Designing a minibinder against a bacterial DUF2147 protein

This site on a bacterial DUF2147 domain-containing protein poses a problem of mixed chemistry. A binder has to cover a run of greasy side chains, where shape matters most, while accommodating both positive and negative charges beside it. Every structure and binding effect described here comes from computation, with nothing measured in the laboratory.

Target sequence: MKKINFYWIFIIIISESIFASEATLLGYWLTSESIVQIKHCENELCAQIEYIFVKEGVDPKSILDSNNTNPELQSRSLIGINLFEGFKKDIDVNKSIKGGRIYSPKEGKFFKAKLSLLKNGDLKVEGCVLFICDGEEWKPLIVTINPDGSHTAVLKNATE

Starting binder: DKDEVLDKIFKYLRKKFKEKYGGRNPSKKKKLERKLKELREKEDEISEDELPSSLDNLADLMVR

A model of the two together, with the target as the first chain:
Amino acid sequence: MKKINFYWIFIIIISESIFASEATLLGYWLTSESIVQIKHCENELCAQIEYIFVKEGVDPKSILDSNNTNPELQSRSLIGINLFEGFKKDIDVNKSIKGGRIYSPKEGKFFKAKLSLLKNGDLKVEGCVLFICDGEEWKPLIVTINPDGSHTAVLKNATE
Amino acid sequence: DKDEVLDKIFKYLRKKFKEKYGGRNPSKKKKLERKLKELREKEDEISEDELPSSLDNLADLMVR
Repeated sequence: MKKINFYWIFIIIISESIFASEATLLGYWLTSESIVQIKHCENELCAQIEYIFVKEGVDPKSILDSNNTNPELQSRSLIGINLFEGFKKDIDVNKSIKGGRIYSPKEGKFFKAKLSLLKNGDLKVEGCVLFICDGEEWKPLIVTINPDGSHTAVLKNATE
Repeated sequence: DKDEVLDKIFKYLRKKFKEKYGGRNPSKKKKLERKLKELREKEDEISEDELPSSLDNLADLMVR
């Protein structure tokens, strides 16, 4: 008497390091004066200003790119501009990320950029000249849309 | 010779700092001086030709 048992072999191949590299940077980030969304823009990474913290009675869209060294861009709102240039999708988040530029609205110009994902989940965003760098740490946010259509943003790494 | 170029650059950057802050803001002054020290410590990694062309960008980065 012959019994033929067929069993299903499920092979799950996980290539975590490749899929997780630039996806870790995607999402919303709290800066000192704004909320920025890092997302894909064609073949590059971009960082769009989504919100600017302003005093009561001021419209955030009224904050202009007035320091821009190109006069044709000085009348644009800071809301919606892209702070990143030249960061291709092929990013290894386990290393310092170089090769792109970051726009500083305060100086109205681009600087060579260095991005560093810190162990606590913050993104250190720096502009550099020669070997001298300066910048700030962006804190990751979780953004939800409330039932009334408003947005709630909370710190992703609010531990203690 | 590179030391002489750096001395002139440091004098310029300190002048820009004084123009912006008027001798006030000790925490930013301390940050500036630390960056100037770093620049001198790494001078062997910088070509002498790069220093003058980077001056305005250095001022914008270091004196803000």

The target's greasy run is Val129, Leu130, Phe131 and Ile132, with Lys106, Glu107, Lys109 and Asp134 nearby. The binder meets it mainly with its second and third helices and the loop between them. Below, residues numbered above 100 belong to the target and all others to the 64-residue binder. Each design is compared with the baseline, the best so far, which is initially the starting binder.

Q: Leu39, in helix 2, rests against Ile132. What follows from Leu39 to Ile?

A: Predicted binding is greatly reduced, and no reliable complex emerges. Isoleucine is equally greasy but branches next to the backbone, which may suit this helical position less well.

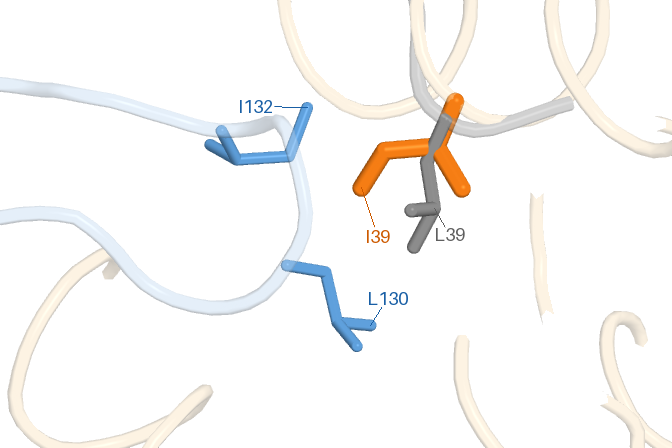
Leu39 to Ile near Leu130 and Ile132, with the old side chain gray, the new one orange and target residues blue. Dashes in these pictures mark polar contacts in a single prediction; the text counts only contacts that most of the models share.

Q: Lys35 in helix 2 touches Ile132 and hydrogen-bonds to the Cys133 backbone. Asn57 in helix 3 hydrogen-bonds to Lys109 and touches Val129. How do Lys35 to Ala and Asn57 to Asp fare?

A: Predicted affinity is higher, and both enter the baseline. Ala35 keeps the Ile132 contact without the hydrogen bond, while Asp57 stays against Val129 and forms a salt bridge with Lys109. Glu38 and Leu39 now reach Phe131, although Arg64 loses its salt bridge to Glu107. The new charge pair plausibly helps, but neither substitution is tested alone.

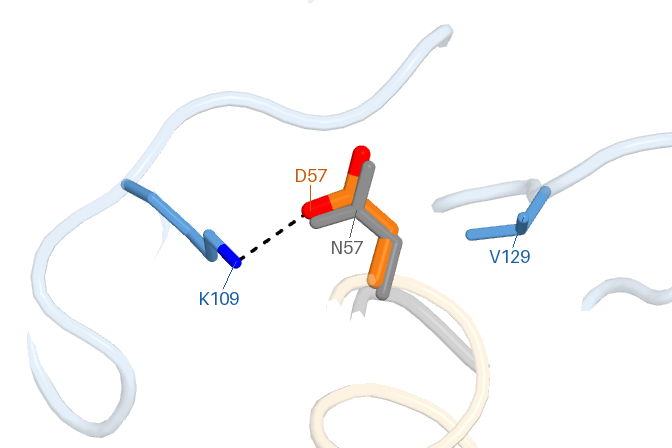
Asn57 to Asp beside Lys109 and Val129.

Q: Glu38 in helix 2 lies against Phe131 and Ile132, and Ile46 in the loop against Leu130 and Phe131. What about Glu38 to Trp with Ile46 to Met?

A: This is a far poorer predicted binder, with no dependable placement on the target. The bulky indole may crowd the site, or flexible methionine may fit it loosely.

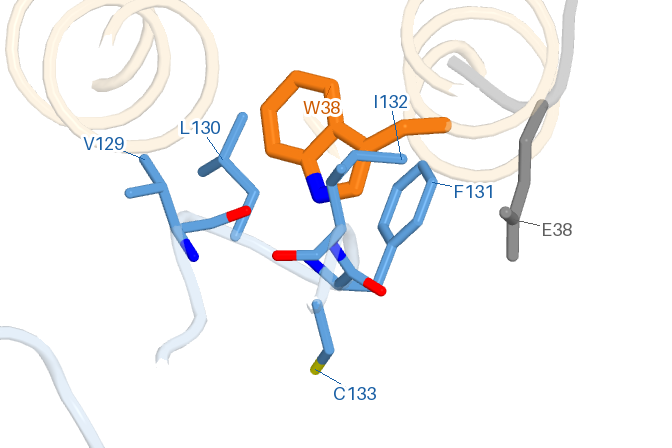
Glu38 to Trp near Phe131 and Ile132.

Q: Besides Glu38 on Phe131 and Ile132, Lys42 in helix 2 touches Phe131, and Glu50 in helix 3 touches Leu130. What comes of Glu38 to Arg, Lys42 to Ile and Glu50 to Phe?

A: The combination is computed to be very unfavorable, and its docking is uncertain. With one charge reversed and two removed, the cause cannot be singled out.

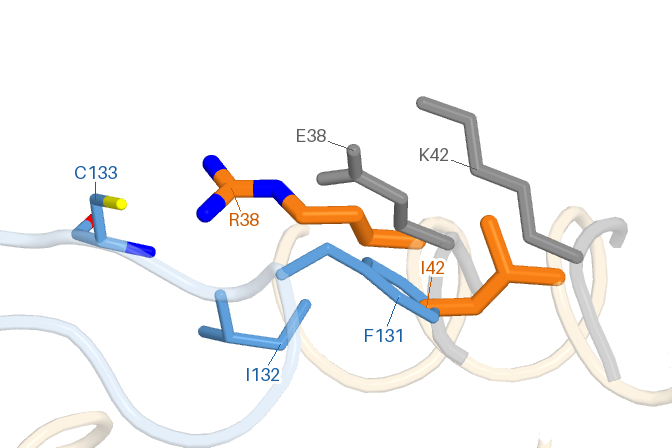
Glu38 to Arg and Lys42 to Ile near Phe131, Ile132 and Cys133.

Q: In helix 3, Glu50 meets Leu130 and Leu58 meets Val129. What do Glu50 to Ser and Leu58 to Phe do?

A: The design is predicted to bind much more weakly, without a trustworthy pose. Serine is less inclined to form a helix, and phenylalanine may be too large for the space.

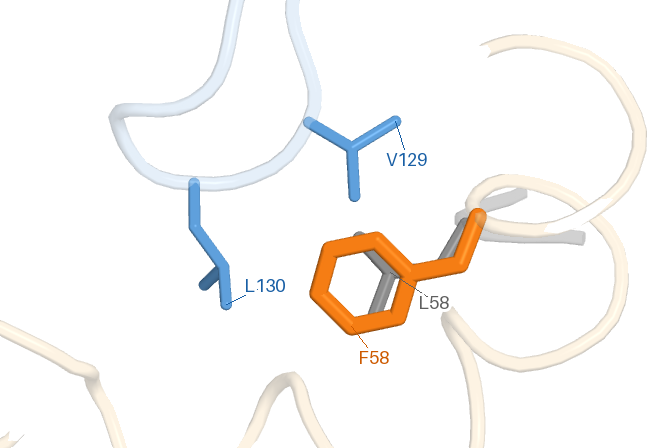
Leu58 to Phe near Val129 and Leu130.

Q: Lys42 leans on the Phe131 ring. What is the effect of Lys42 to Val alone?

A: Predicted affinity is far lower, and the binder finds no convincing position. Short, branched valine probably lacks the reach to lie along the ring, and it also removes a charge.

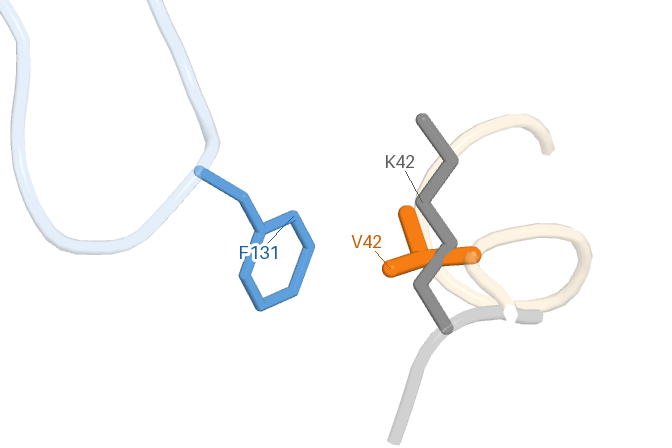
Lys42 to Val beside Phe131.

Q: In helix 3, Leu51 grazes Leu130, Asp57 pairs with Lys109 and touches Val129, and Leu61 nestles among Gly127, Cys128, Val129, Ile132, Cys133 and Asp134. How does a design with Leu51 to Val, Asp57 to Glu and Leu61 to Gly compare?

A: Predicted binding is sharply reduced, leaving no credible complex. Glycine would empty a well-enclosed position and loosen the helix, though the other substitutions may contribute.

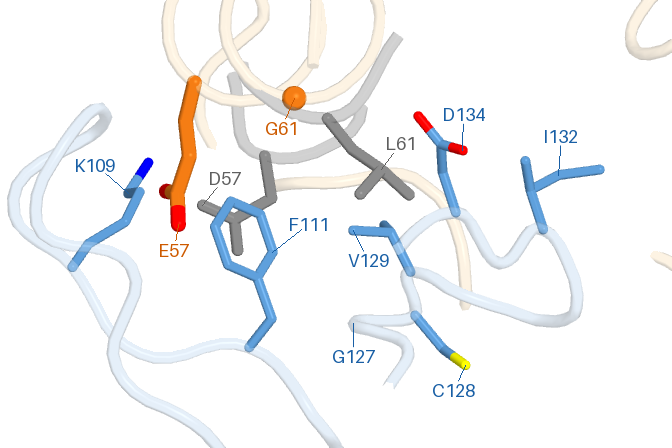
Leu61 to Gly and Asp57 to Glu, with Lys109, Val129, Ile132 and Asp134 among the residues drawn.

Q: Glu50 sits against greasy Leu130. What happens with only Glu50 to Ile?

A: The result is a much poorer predicted binder whose placement is unresolved. A hydrophobic neighbor evidently does not guarantee that a hydrophobic replacement will fit. Glutamate may help stabilize the start of helix 3.

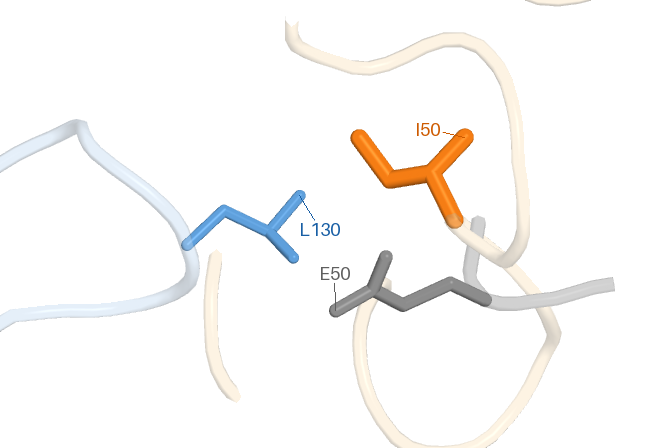
Glu50 to Ile beside Leu130.

Q: With Glu50 on Leu130 and Asp57 on Lys109 and Val129, what results from Glu50 to Pro and Asp57 to Gln?

A: This pair is computed to be strongly unfavorable and yields no reliable structure for the complex. Neutral glutamine cannot form the salt bridge, and proline may disturb the helix.

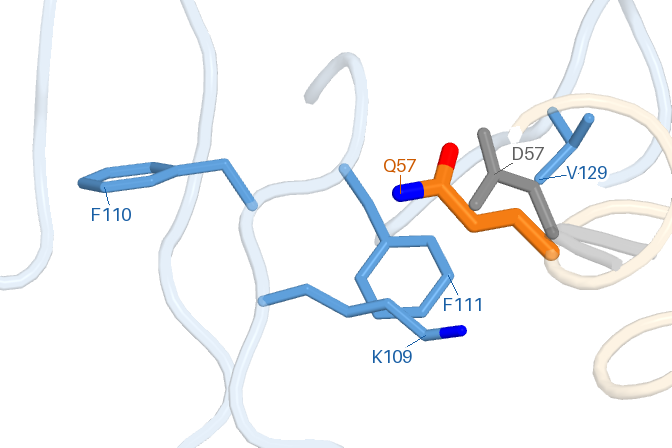
Asp57 to Gln near Lys109, Phe111 and Val129.

Q: At the contact between Lys42 and Phe131, what does Lys42 to Arg do?

A: Predicted binding is improved, so Arg42 joins the baseline. It touches the same ring. Unlike valine, arginine retains length and positive charge, and its flat guanidinium group may lie against an aromatic face better than lysine's tip does.

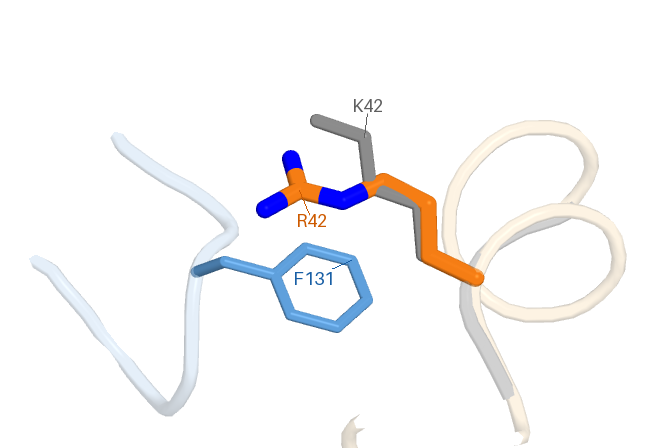
Lys42 to Arg beside Phe131.

Q: Lys18 in helix 1 has no lasting target contact, while Leu39 touches Phe131 and Ile132. How do Lys18 to Gln and Leu39 to Ile perform?

A: Predicted affinity is lower. Gln18 makes no lasting contact either, Ile39 keeps both partners, and Arg64 no longer rests on Glu107. A subtly worse fit at position 39 would agree with the earlier single substitution.

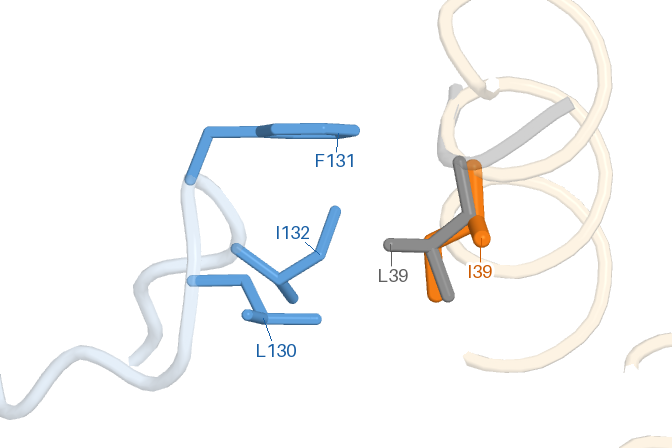
Leu39 to Ile near Leu130, Phe131 and Ile132.

Q: Lys11, also in helix 1, has no regular partner on the target. What if Lys11 to Ala accompanies Leu39 to Ile at the Phe131 and Ile132 contact?

A: The design is predicted to bind far more weakly. Ala11 stays clear and Ile39 holds its contacts, while Asp60 slips off Phe111. These small shifts do not explain so large a drop.

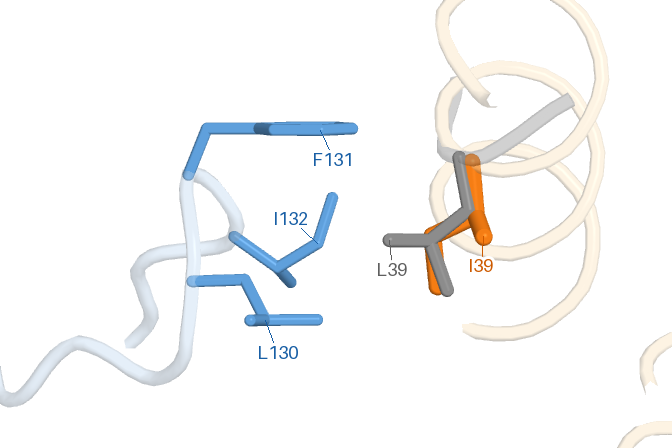
Leu39 to Ile with Leu130, Phe131 and Ile132.

Q: Ile46 touches Leu130 and Phe131. In helix 3, Ser54 touches Leu130 and Asp56 only brushes Lys109. What is the outcome of Ile46 to Val, Ser54 to Ala and Asp56 to Pro?

A: This is a better predicted binder, and all three pass into the baseline. Each position keeps its partners. Glu45 regains contact with Phe131 and Leu58 reaches Ile132, while Glu50 leaves Leu130 and Asp60 nears the like-charged Glu107. Small nonpolar side chains may let the binder settle closer, but the credit cannot be divided.

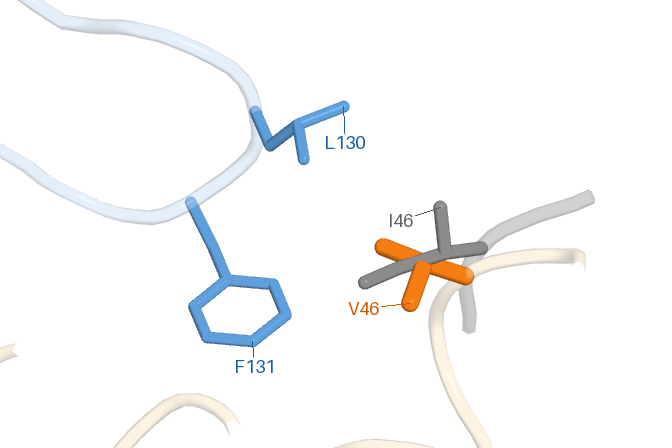
Ile46 to Val beside Leu130 and Phe131.

Q: On this baseline, Lys18 still lacks a steady partner and Leu39 still touches Phe131 and Ile132. What do Lys18 to Gln and Leu39 to Ile give here?

A: Predicted binding is reduced. The contacts stay the same and offer no explanation, although every design containing Ile39 has fallen behind its baseline.

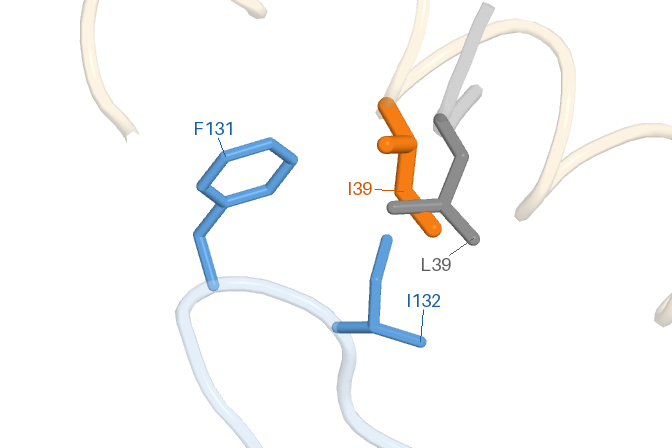
Leu39 to Ile next to Phe131 and Ile132.

Q: Asp57 pairs with Lys109 and touches Val129, and Leu58 lies against Val129 and Ile132. What about Asp57 to Glu with Leu58 to Val?

A: Predicted affinity is much lower. Both positions keep their contacts, salt bridge included, but Ala35 and Glu38 lose Ile132 and Glu45 loses Phe131. The altered side-chain lengths may tilt the binder, pulling helix 2 away.

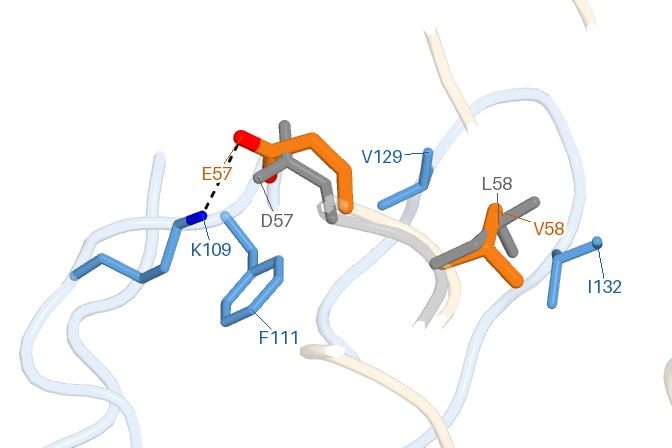
Asp57 to Glu and Leu58 to Val near Lys109, Phe111, Val129 and Ile132.

Q: Ala35, Glu38 and Leu39 all touch Ile132, and the latter two also meet Phe131. How do Ala35 to Arg, Glu38 to Asp and Leu39 to Tyr turn out?

A: The set is computed to be highly unfavorable, with no well-defined binding position. Two larger side chains may overfill the space around Ile132, while aspartate has less reach than glutamate.

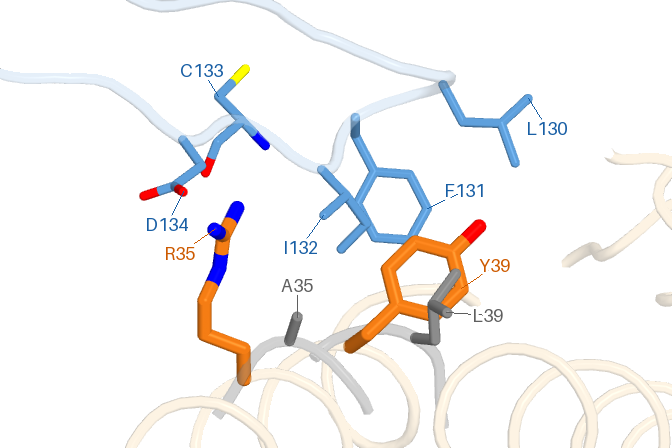
Leu39 to Tyr and Ala35 to Arg near Phe131, Ile132 and Asp134.

Q: Val46 covers Leu130 and Phe131, and Leu61 sits among Gly127, Cys128, Val129, Ile132, Cys133 and Asp134. What follows from Val46 to Ile and Leu61 to Trp?

A: The design is predicted to bind more weakly. Ile46 keeps both partners. Trp61 gains Phe111 and a hydrogen bond to the Gly127 backbone but gives up Cys128, Ile132 and Cys133, while Leu58 and Met62 also lose Ile132. Uncovering Ile132 may outweigh the gains, though position 46 could share the blame.

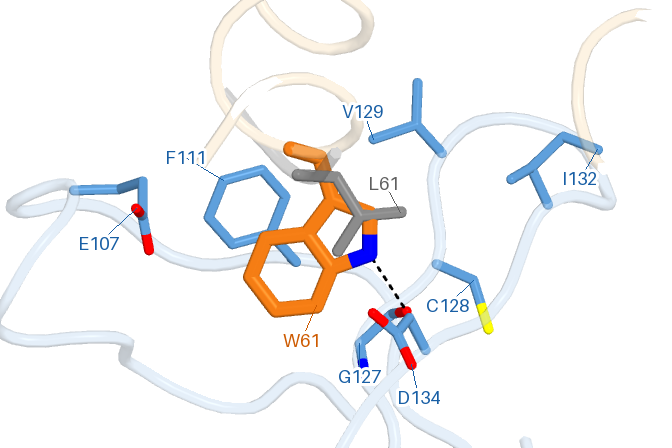
Leu61 to Trp, with Phe111, Gly127, Val129, Ile132 and Asp134 among the residues drawn.

Q: Ser47, in the loop, makes no consistent target contact. What does Ser47 to Thr do?

A: Predicted binding is essentially unchanged, and the baseline keeps serine. Thr47 also stays off the target, so its extra methyl group probably matters little.

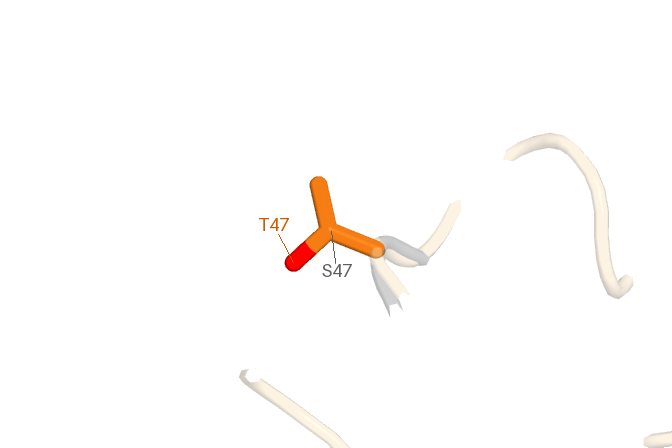
Ser47 to Thr, with no target residue close enough to draw.

The best design overall carries Lys35 to Ala, Lys42 to Arg, Ile46 to Val, Ser54 to Ala, Asp56 to Pro and Asn57 to Asp. It is a far better predicted binder than the start, and its interface is modelled with confidence.

Final binder: DKDEVLDKIFKYLRKKFKEKYGGRNPSKKKKLERALKELREREDEVSEDELPSALPDLADLMVR

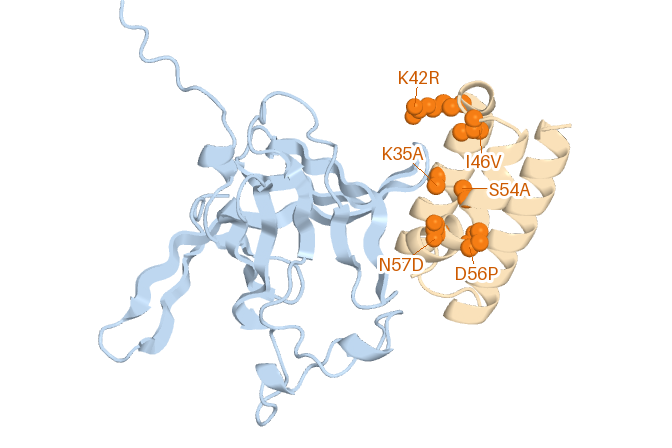
The final complex, with the target pale blue, the binder pale orange and side chains that differ from the start as orange spheres.

The predictions favor close coverage of the target's greasy run by modestly sized nonpolar side chains. Ala35, Leu39, Leu58, Leu61 and Met62 surround Ile132, the two helix 3 leucines also cover Val129, and Val46 and Ala54 meet Leu130. Phe131 is met by Glu38, Leu39, Glu45 and Val46, and suits a long, positive side chain at position 42, preferably arginine. At the charged edge, Asp57 and Asp60 pair with Lys109, while Lys31 and Arg64 pair with Asp134.

The predictions argue against isoleucine at 39 or 50, valine at 42, and removing the side chain at 61. They also discourage bulky aromatics at 38, 39, 50, 58 and 61, and glutamate or glutamine at 57, although these and the glycine at 61 appear only alongside other substitutions. Overall, they favor a snug fit bordered by matching charges over added hydrophobic bulk.